# Reshaping a nanobody's interface with a Lactococcus prophage protein

Target, a prophage protein from Lactococcus: MDYTEFRKYVEENTRAQGKFLEKATVYLLDKNASRKLAAKWPDSRIEKEANKMWDMNISGAFTNVAEGIKNAENKPRFHNHEEQVSYWINFMNEYEFLENFTDGIDDMEFE

Starting nanobody, numbered sequentially along the chain: EVQLVESGGGLVKPGGSLRLSCAASGFTTEFISQAWFRQAPGKEREFVSKIIRDGSTEYADSVKGRFTISRDNAKNSLYLQMNSLRAEDTAVYYCARLTLEDDKVEIIWGQGTLVTVSS

Every structure and outcome here came from a computer model's picture of the interface, and none was measured in a laboratory.

## CDR3 and CDR2 along the target's helices

The first round tried I107→R in the binder's CDR3. I107 had rested against target T25, L29, D43 and E47, with a backbone hydrogen bond to E47. The I107→R form was predicted to grip the target far less tightly than the starting design. The model could not place it reliably, but a long, charged arginine probably suited this partly nonpolar patch poorly.

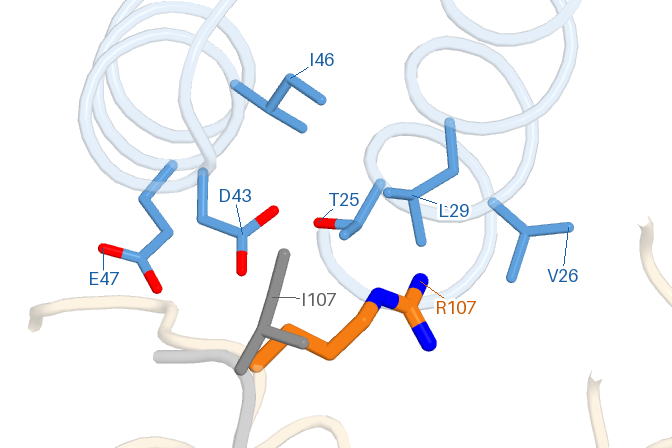
I107→R is overlaid on the earlier design's pose, with the old side chain gray, the new one orange, and target T25, V26, L29, D43, I46 and E47 blue. Throughout, dashed lines are the polar contacts of just the one model drawn; the text goes by what most predictions agree on, which may be fewer bonds.

Next came K50→Y in CDR2, where the lysine had lain against target E22 and formed a salt bridge with it. The swap seemed to diminish predicted affinity, so the starting design stayed. No trustworthy arrangement of the complex emerged. Tyrosine has no positive charge to offer a glutamate, making the lost salt bridge a likely cause.

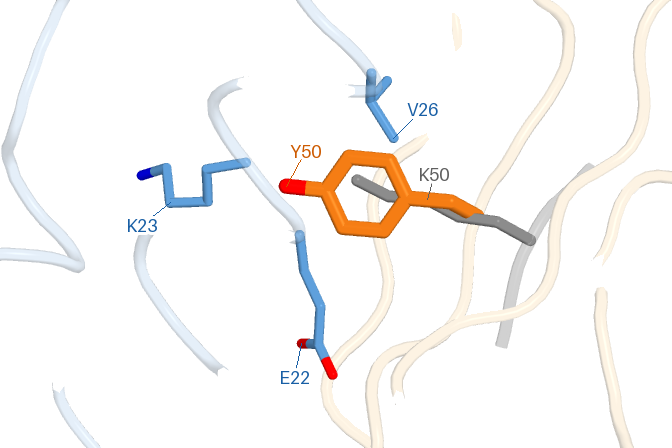
K50→Y is shown beside target E22, K23 and V26.

D103→G changed a CDR3 aspartate that had made a backbone hydrogen bond to target Q17 while sitting near the similarly negative target E11. Of the starting design and this variant, the better predicted binder was the variant, which became the best design so far. G103 kept the hydrogen bond, although binder I107 lost its packing against target L29 and D43. Removing the acidic side chain probably relieved repulsion at no cost to the backbone interaction.

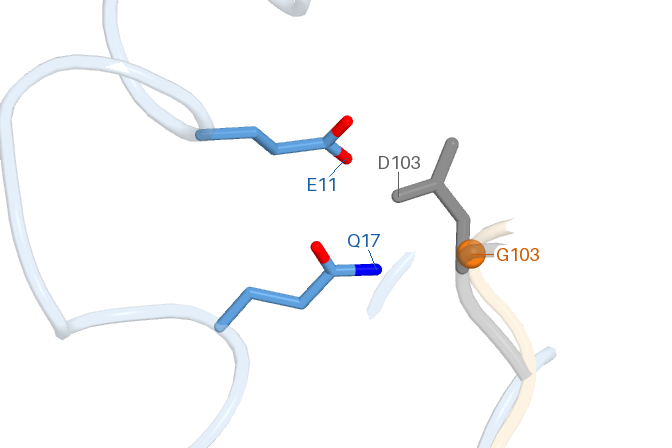
D103→G is shown with target E11 and Q17.

## Around target E22 and E47

S33→N/I107→N altered two loops. In CDR1, S33 had leaned on target E22, while I107 had contacted target T25, I46 and E47. With these swaps, the complex was predicted to form much less readily, and they were dropped. The variant's placement was too uncertain to read contacts from. Losing a nonpolar side chain at 107 would fit the first round, but the two effects could not be separated.

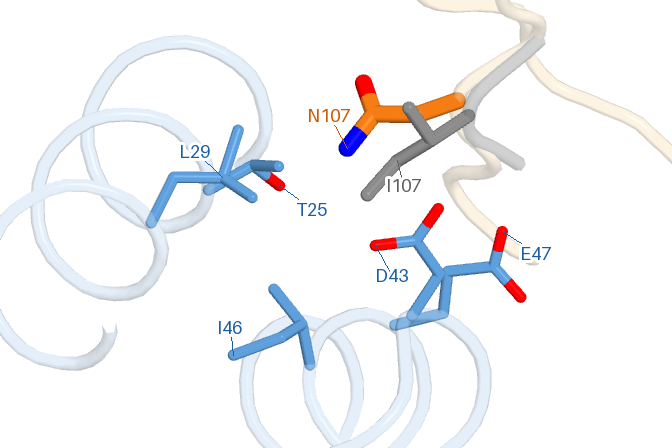
I107→N is overlaid on the earlier design's pose among target T25, L29, D43, I46 and E47.

I32→R/S33→R put two arginines into CDR1, where I32 had touched target G18 and E22, and S33 had touched E22. By the model's reckoning, this variant was a far weaker binder than the best design so far. It too lacked a dependable pose. Positive charge near a glutamate can be attractive, but there may have been too little room for two such large side chains.

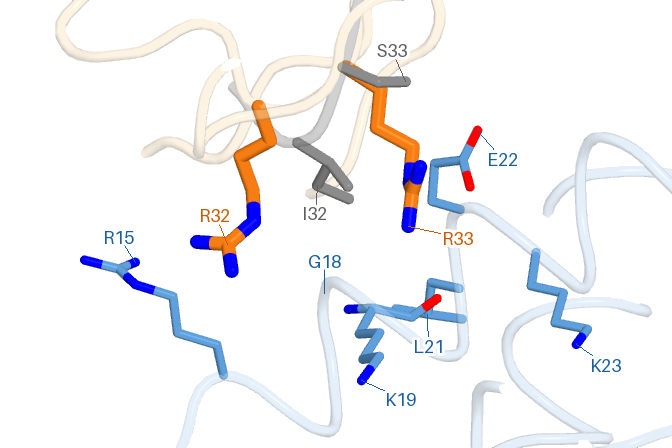
I32→R/S33→R is overlaid on the earlier design's pose near target G18, L21 and E22.

S33→G removed the small side chain that had met target E22. Relative to the best design so far, it made the nanobody a better predicted binder, and it was kept. G33 only grazed E22, but binder I32 now reached target L21, and framework F47 gained packing against target V26 and a backbone hydrogen bond to target D30. Glycine's small size or flexibility may have let the surrounding surface settle closer.

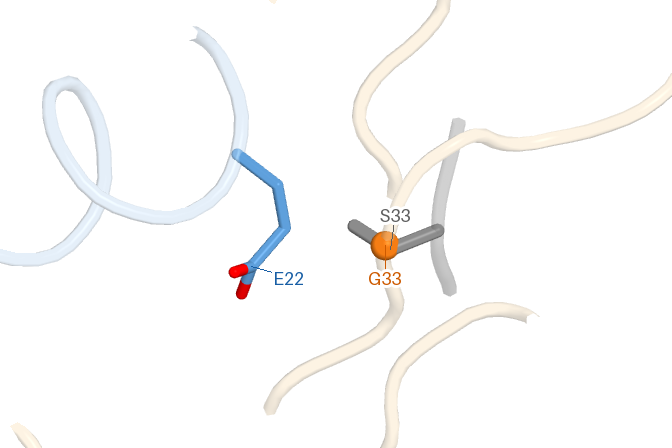
S33→G is shown next to target E22.

The next round tried I32→K/K50→M. I32 had covered target G18, L21 and E22, while K50 had touched target V26 and paired with E22. This form was predicted to hold the target much less tightly and was set aside. K32 scarcely reached E22, and M50 kept only V26. Binder G33 and R53 gained backbone hydrogen bonds to E22, but binder D54 neared the negative target D106, and framework E44 left target A33. The lost packing and salt bridge plausibly outweighed the gains.

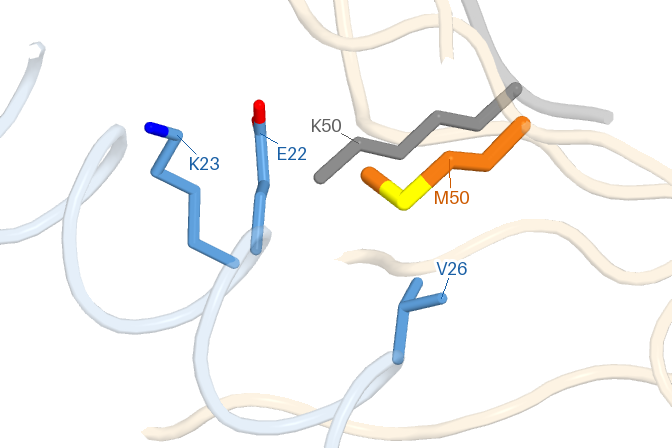
K50→M is shown with target E22, K23 and V26.

## Charge and packing near target R15, E22 and E47

I52→E/R53→S changed CDR2, where I52 had pressed on target E22 and R53 had lain against target R15, positive beside positive. The pair seemed to leave predicted affinity about intact and was not carried forward. E52 still touched E22 and formed a salt bridge with target K23, but sat near the negative charges of target E22 and D106. S53 just brushed R15, and binder K50 was now close to the positive K23. Repulsions removed and added may have roughly cancelled.

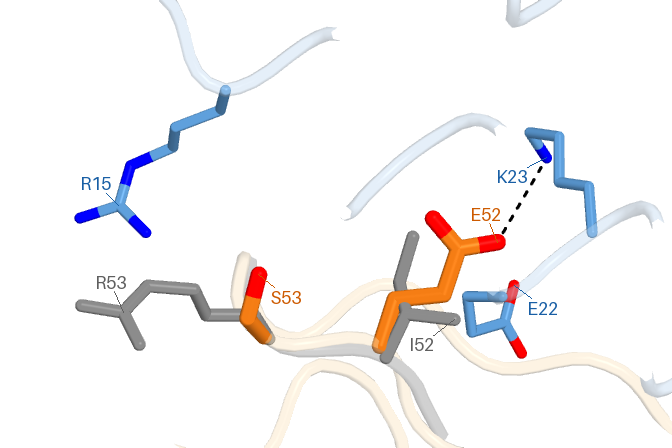
I52→E/R53→S is shown with target R15, E22 and K23.

D102→E/E106→K changed two CDR3 acids. D102 had made no lasting contact, and E106 had only skimmed target E47. Between the best design so far and this variant, the model favored the variant, and both swaps were kept. K106 formed a salt bridge with E47, while E102 still had no consistent partner. The charge reversal was the likelier explanation, although neither swap was tested alone.

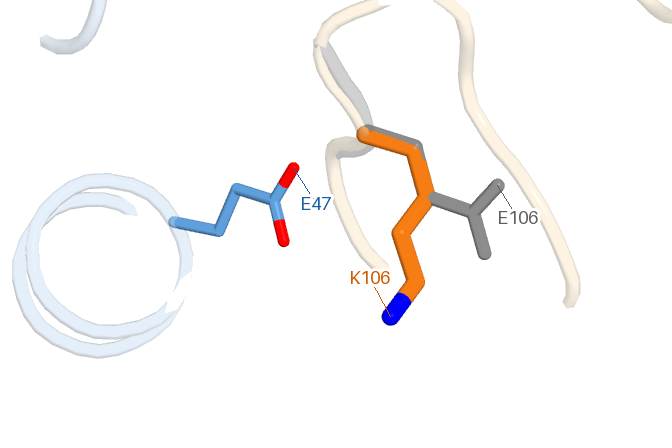
E106→K is shown beside target E47.

I32→V/R53→G shortened two binder side chains: I32, which had contacted target G18, L21 and E22, and R53, which had met target R15. After these swaps, the complex was expected to form less readily, so they were discarded. V32 reached only G18, and G53 held no stable contact. The lost packing may have cost more than was gained by removing the repulsion between arginines.

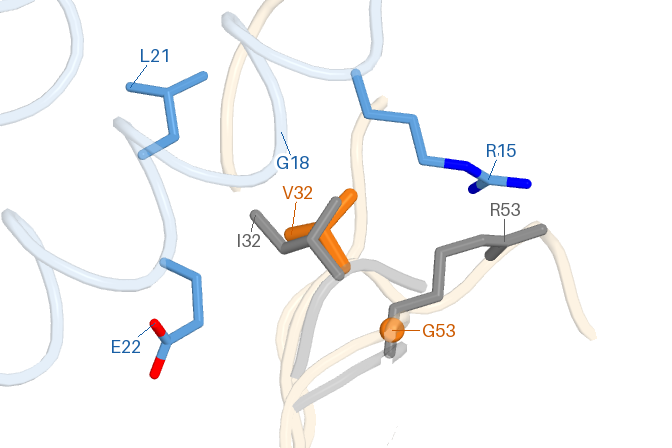
I32→V/R53→G is shown with target R15, G18, L21 and E22.

K50→M/I107→L replaced the lysine that had paired with target E22 and the isoleucine nestled among target T25, L29, D43, I46 and E47. The model judged this variant a much weaker binder than the best design so far. M50 touched target E22, K23 and V26 without a salt bridge, and L107 lost I46. Binder Q34 gained a backbone hydrogen bond to E22 and binder E58 a salt bridge to K23, while binder I32 and F47 lost packing on target E22 and D30, respectively. The missing charge at 50 fitted earlier rounds, though leucine's different branching may also have mattered.

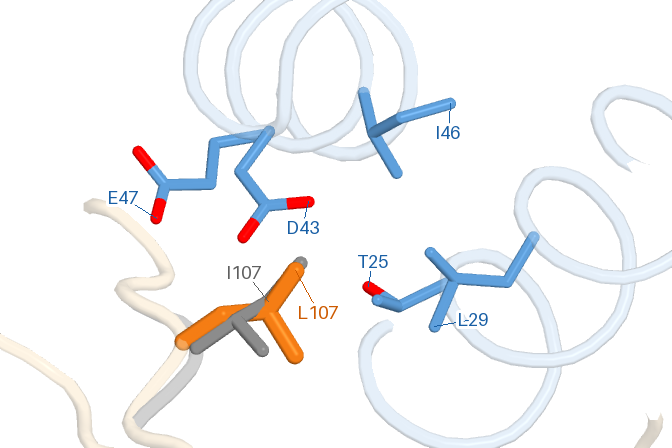
I107→L is shown among target T25, L29, D43, I46 and E47.

I52→S/R53→E returned to the CDR2 residues that had rested on target E22 and R15. Compared with the best design so far, it made the nanobody a better binder in the model, and both swaps were adopted. S52 formed a hydrogen bond with E22, and E53 a salt bridge with R15. A hydroxyl facing an acid and an acid facing arginine both looked like good matches, but their separate contributions remained unknown.

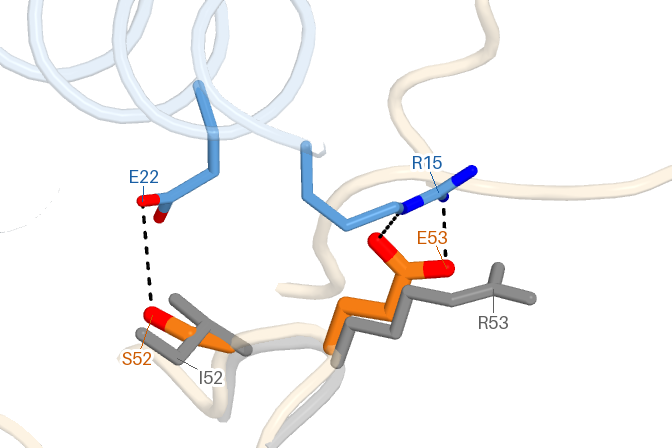
I52→S/R53→E is shown with target R15 and E22.

## CDR3 between target Q17 and N51

V105→W enlarged a CDR3 residue that had sat between target L21 and E47, with a backbone hydrogen bond to target N51. The V105→W form was predicted to grip the target less tightly and was not kept. W105 added contacts with target E22 and T25, including a hydrogen bond to T25, but lost the bond to N51. Binder I32 also lost its packing on L21 and E22, and binder F47 its packing on target D30. The bulky ring probably made its contacts by displacing others.

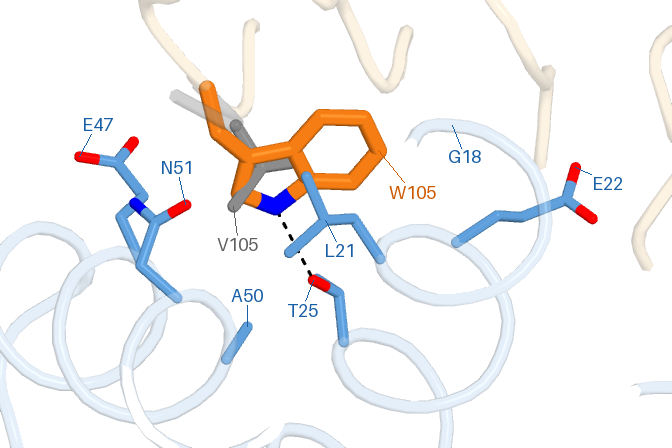
V105→W is shown among target L21, E22, T25, E47 and N51.

E58→D/K104→Y changed a CDR2 glutamate with no regular target partner and a CDR3 lysine that had touched target N51. The pair appeared to leave computed affinity about unchanged, so the best design so far stayed. D58 likewise found no partner, while Y104 lay against both N51 and target E47. The extra contact brought no evident net benefit.

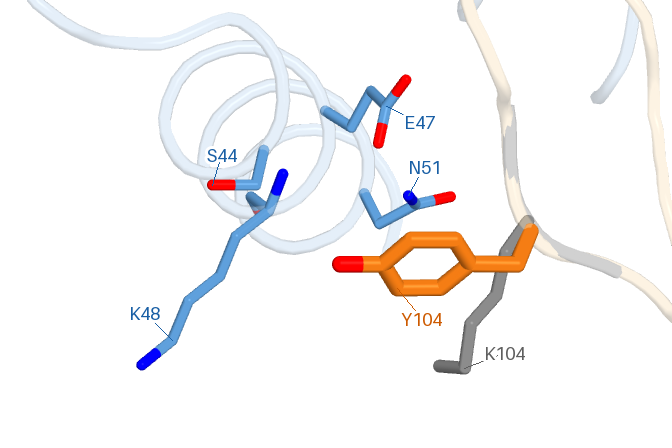
K104→Y is shown with target S44, E47, K48 and N51.

L100→W replaced a CDR3 leucine that had leaned on target Q17. Of the best design so far and this variant, the better predicted binder was the existing design. W100 spread across target Q17, G18 and L21, and binder K106 gained packing against target E47. These added contacts did not explain the decline.

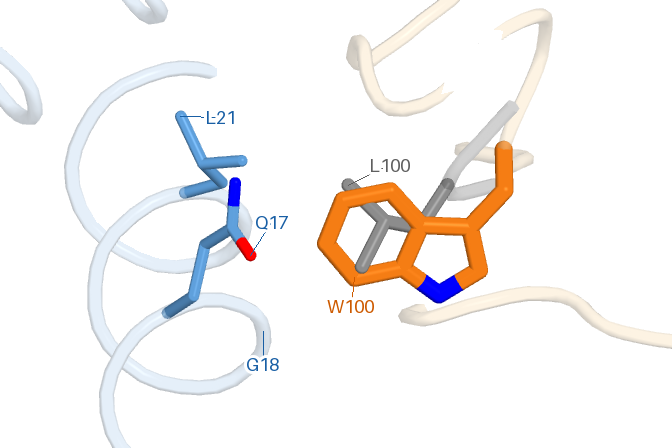
L100→W is shown beside target Q17, G18 and L21.

L100→D/V105→I changed the same leucine on target Q17, together with the valine between target L21 and E47. With this pair, the modelled complex formed far less readily, and neither swap was kept. D100 had no persistent contact, whereas I105 preserved valine's interactions and added target T25. Replacing leucine's packing with an unpaired charge was a plausible cause, though extra bulk at 105 could have contributed.

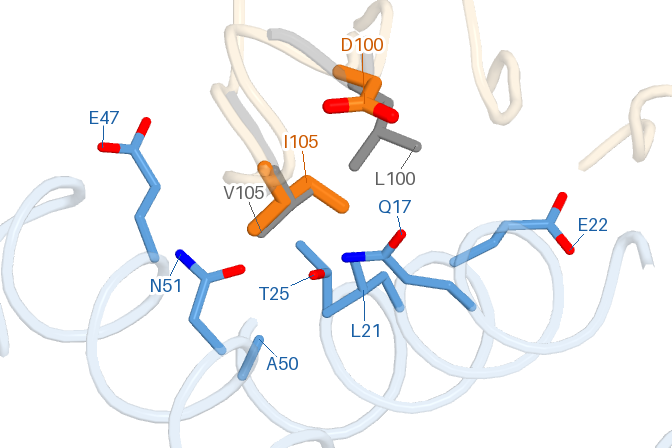
L100→D/V105→I is shown with target Q17, L21, T25, E47 and N51.

## The whole interface

The best design overall carried S33→G/I52→S/R53→E/D102→E/D103→G/E106→K. It was predicted to bind far better than the start, and its interface was modelled with confidence.

Its sequence: EVQLVESGGGLVKPGGSLRLSCAASGFTTEFIGQAWFRQAPGKEREFVSKISEDGSTEYADSVKGRFTISRDNAKNSLYLQMNSLRAEDTAVYYCARLTLEEGKVKIIWGQGTLVTVSS

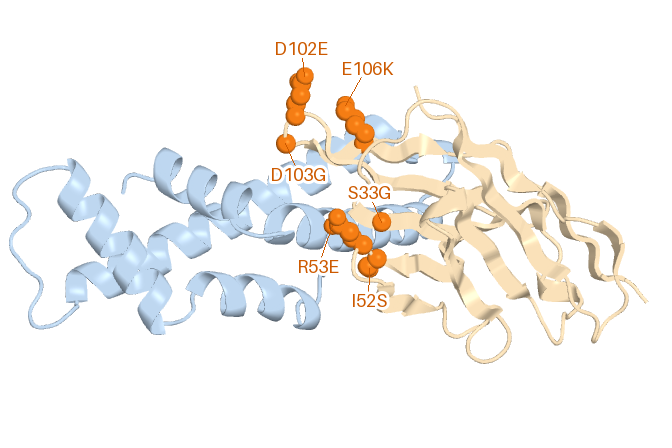
The final complex is shown with the target pale blue, the binder pale orange, and the side chains that differ from the start as orange spheres.

The predictions favored medium-sized nonpolar binder side chains against the target's helices: I32 on G18, L21 and E22, L100 on Q17, V105 on L21 and E47, and I107 around T25 and L29. Binder L98 and framework F37, E44, F47 and W109 also made contacts but were never varied.

They also favored complementary polar groups, with binder K50 and S52 facing target E22, binder E53 facing target R15, and binder K106 facing target E47. Of these positions, only 50 was tested alone. Glycine was preferred at binder positions 33 and 103.

The predictions argued against removing the positive charge at binder position 50, putting arginine at 107, or placing tryptophan at 100 or 105. Paired swaps also cautioned against replacing I32, enlarging residue 33, or putting asparagine at 107 or aspartate at 100. Across this surface, the model rewarded fit and matching charge more consistently than additional contact.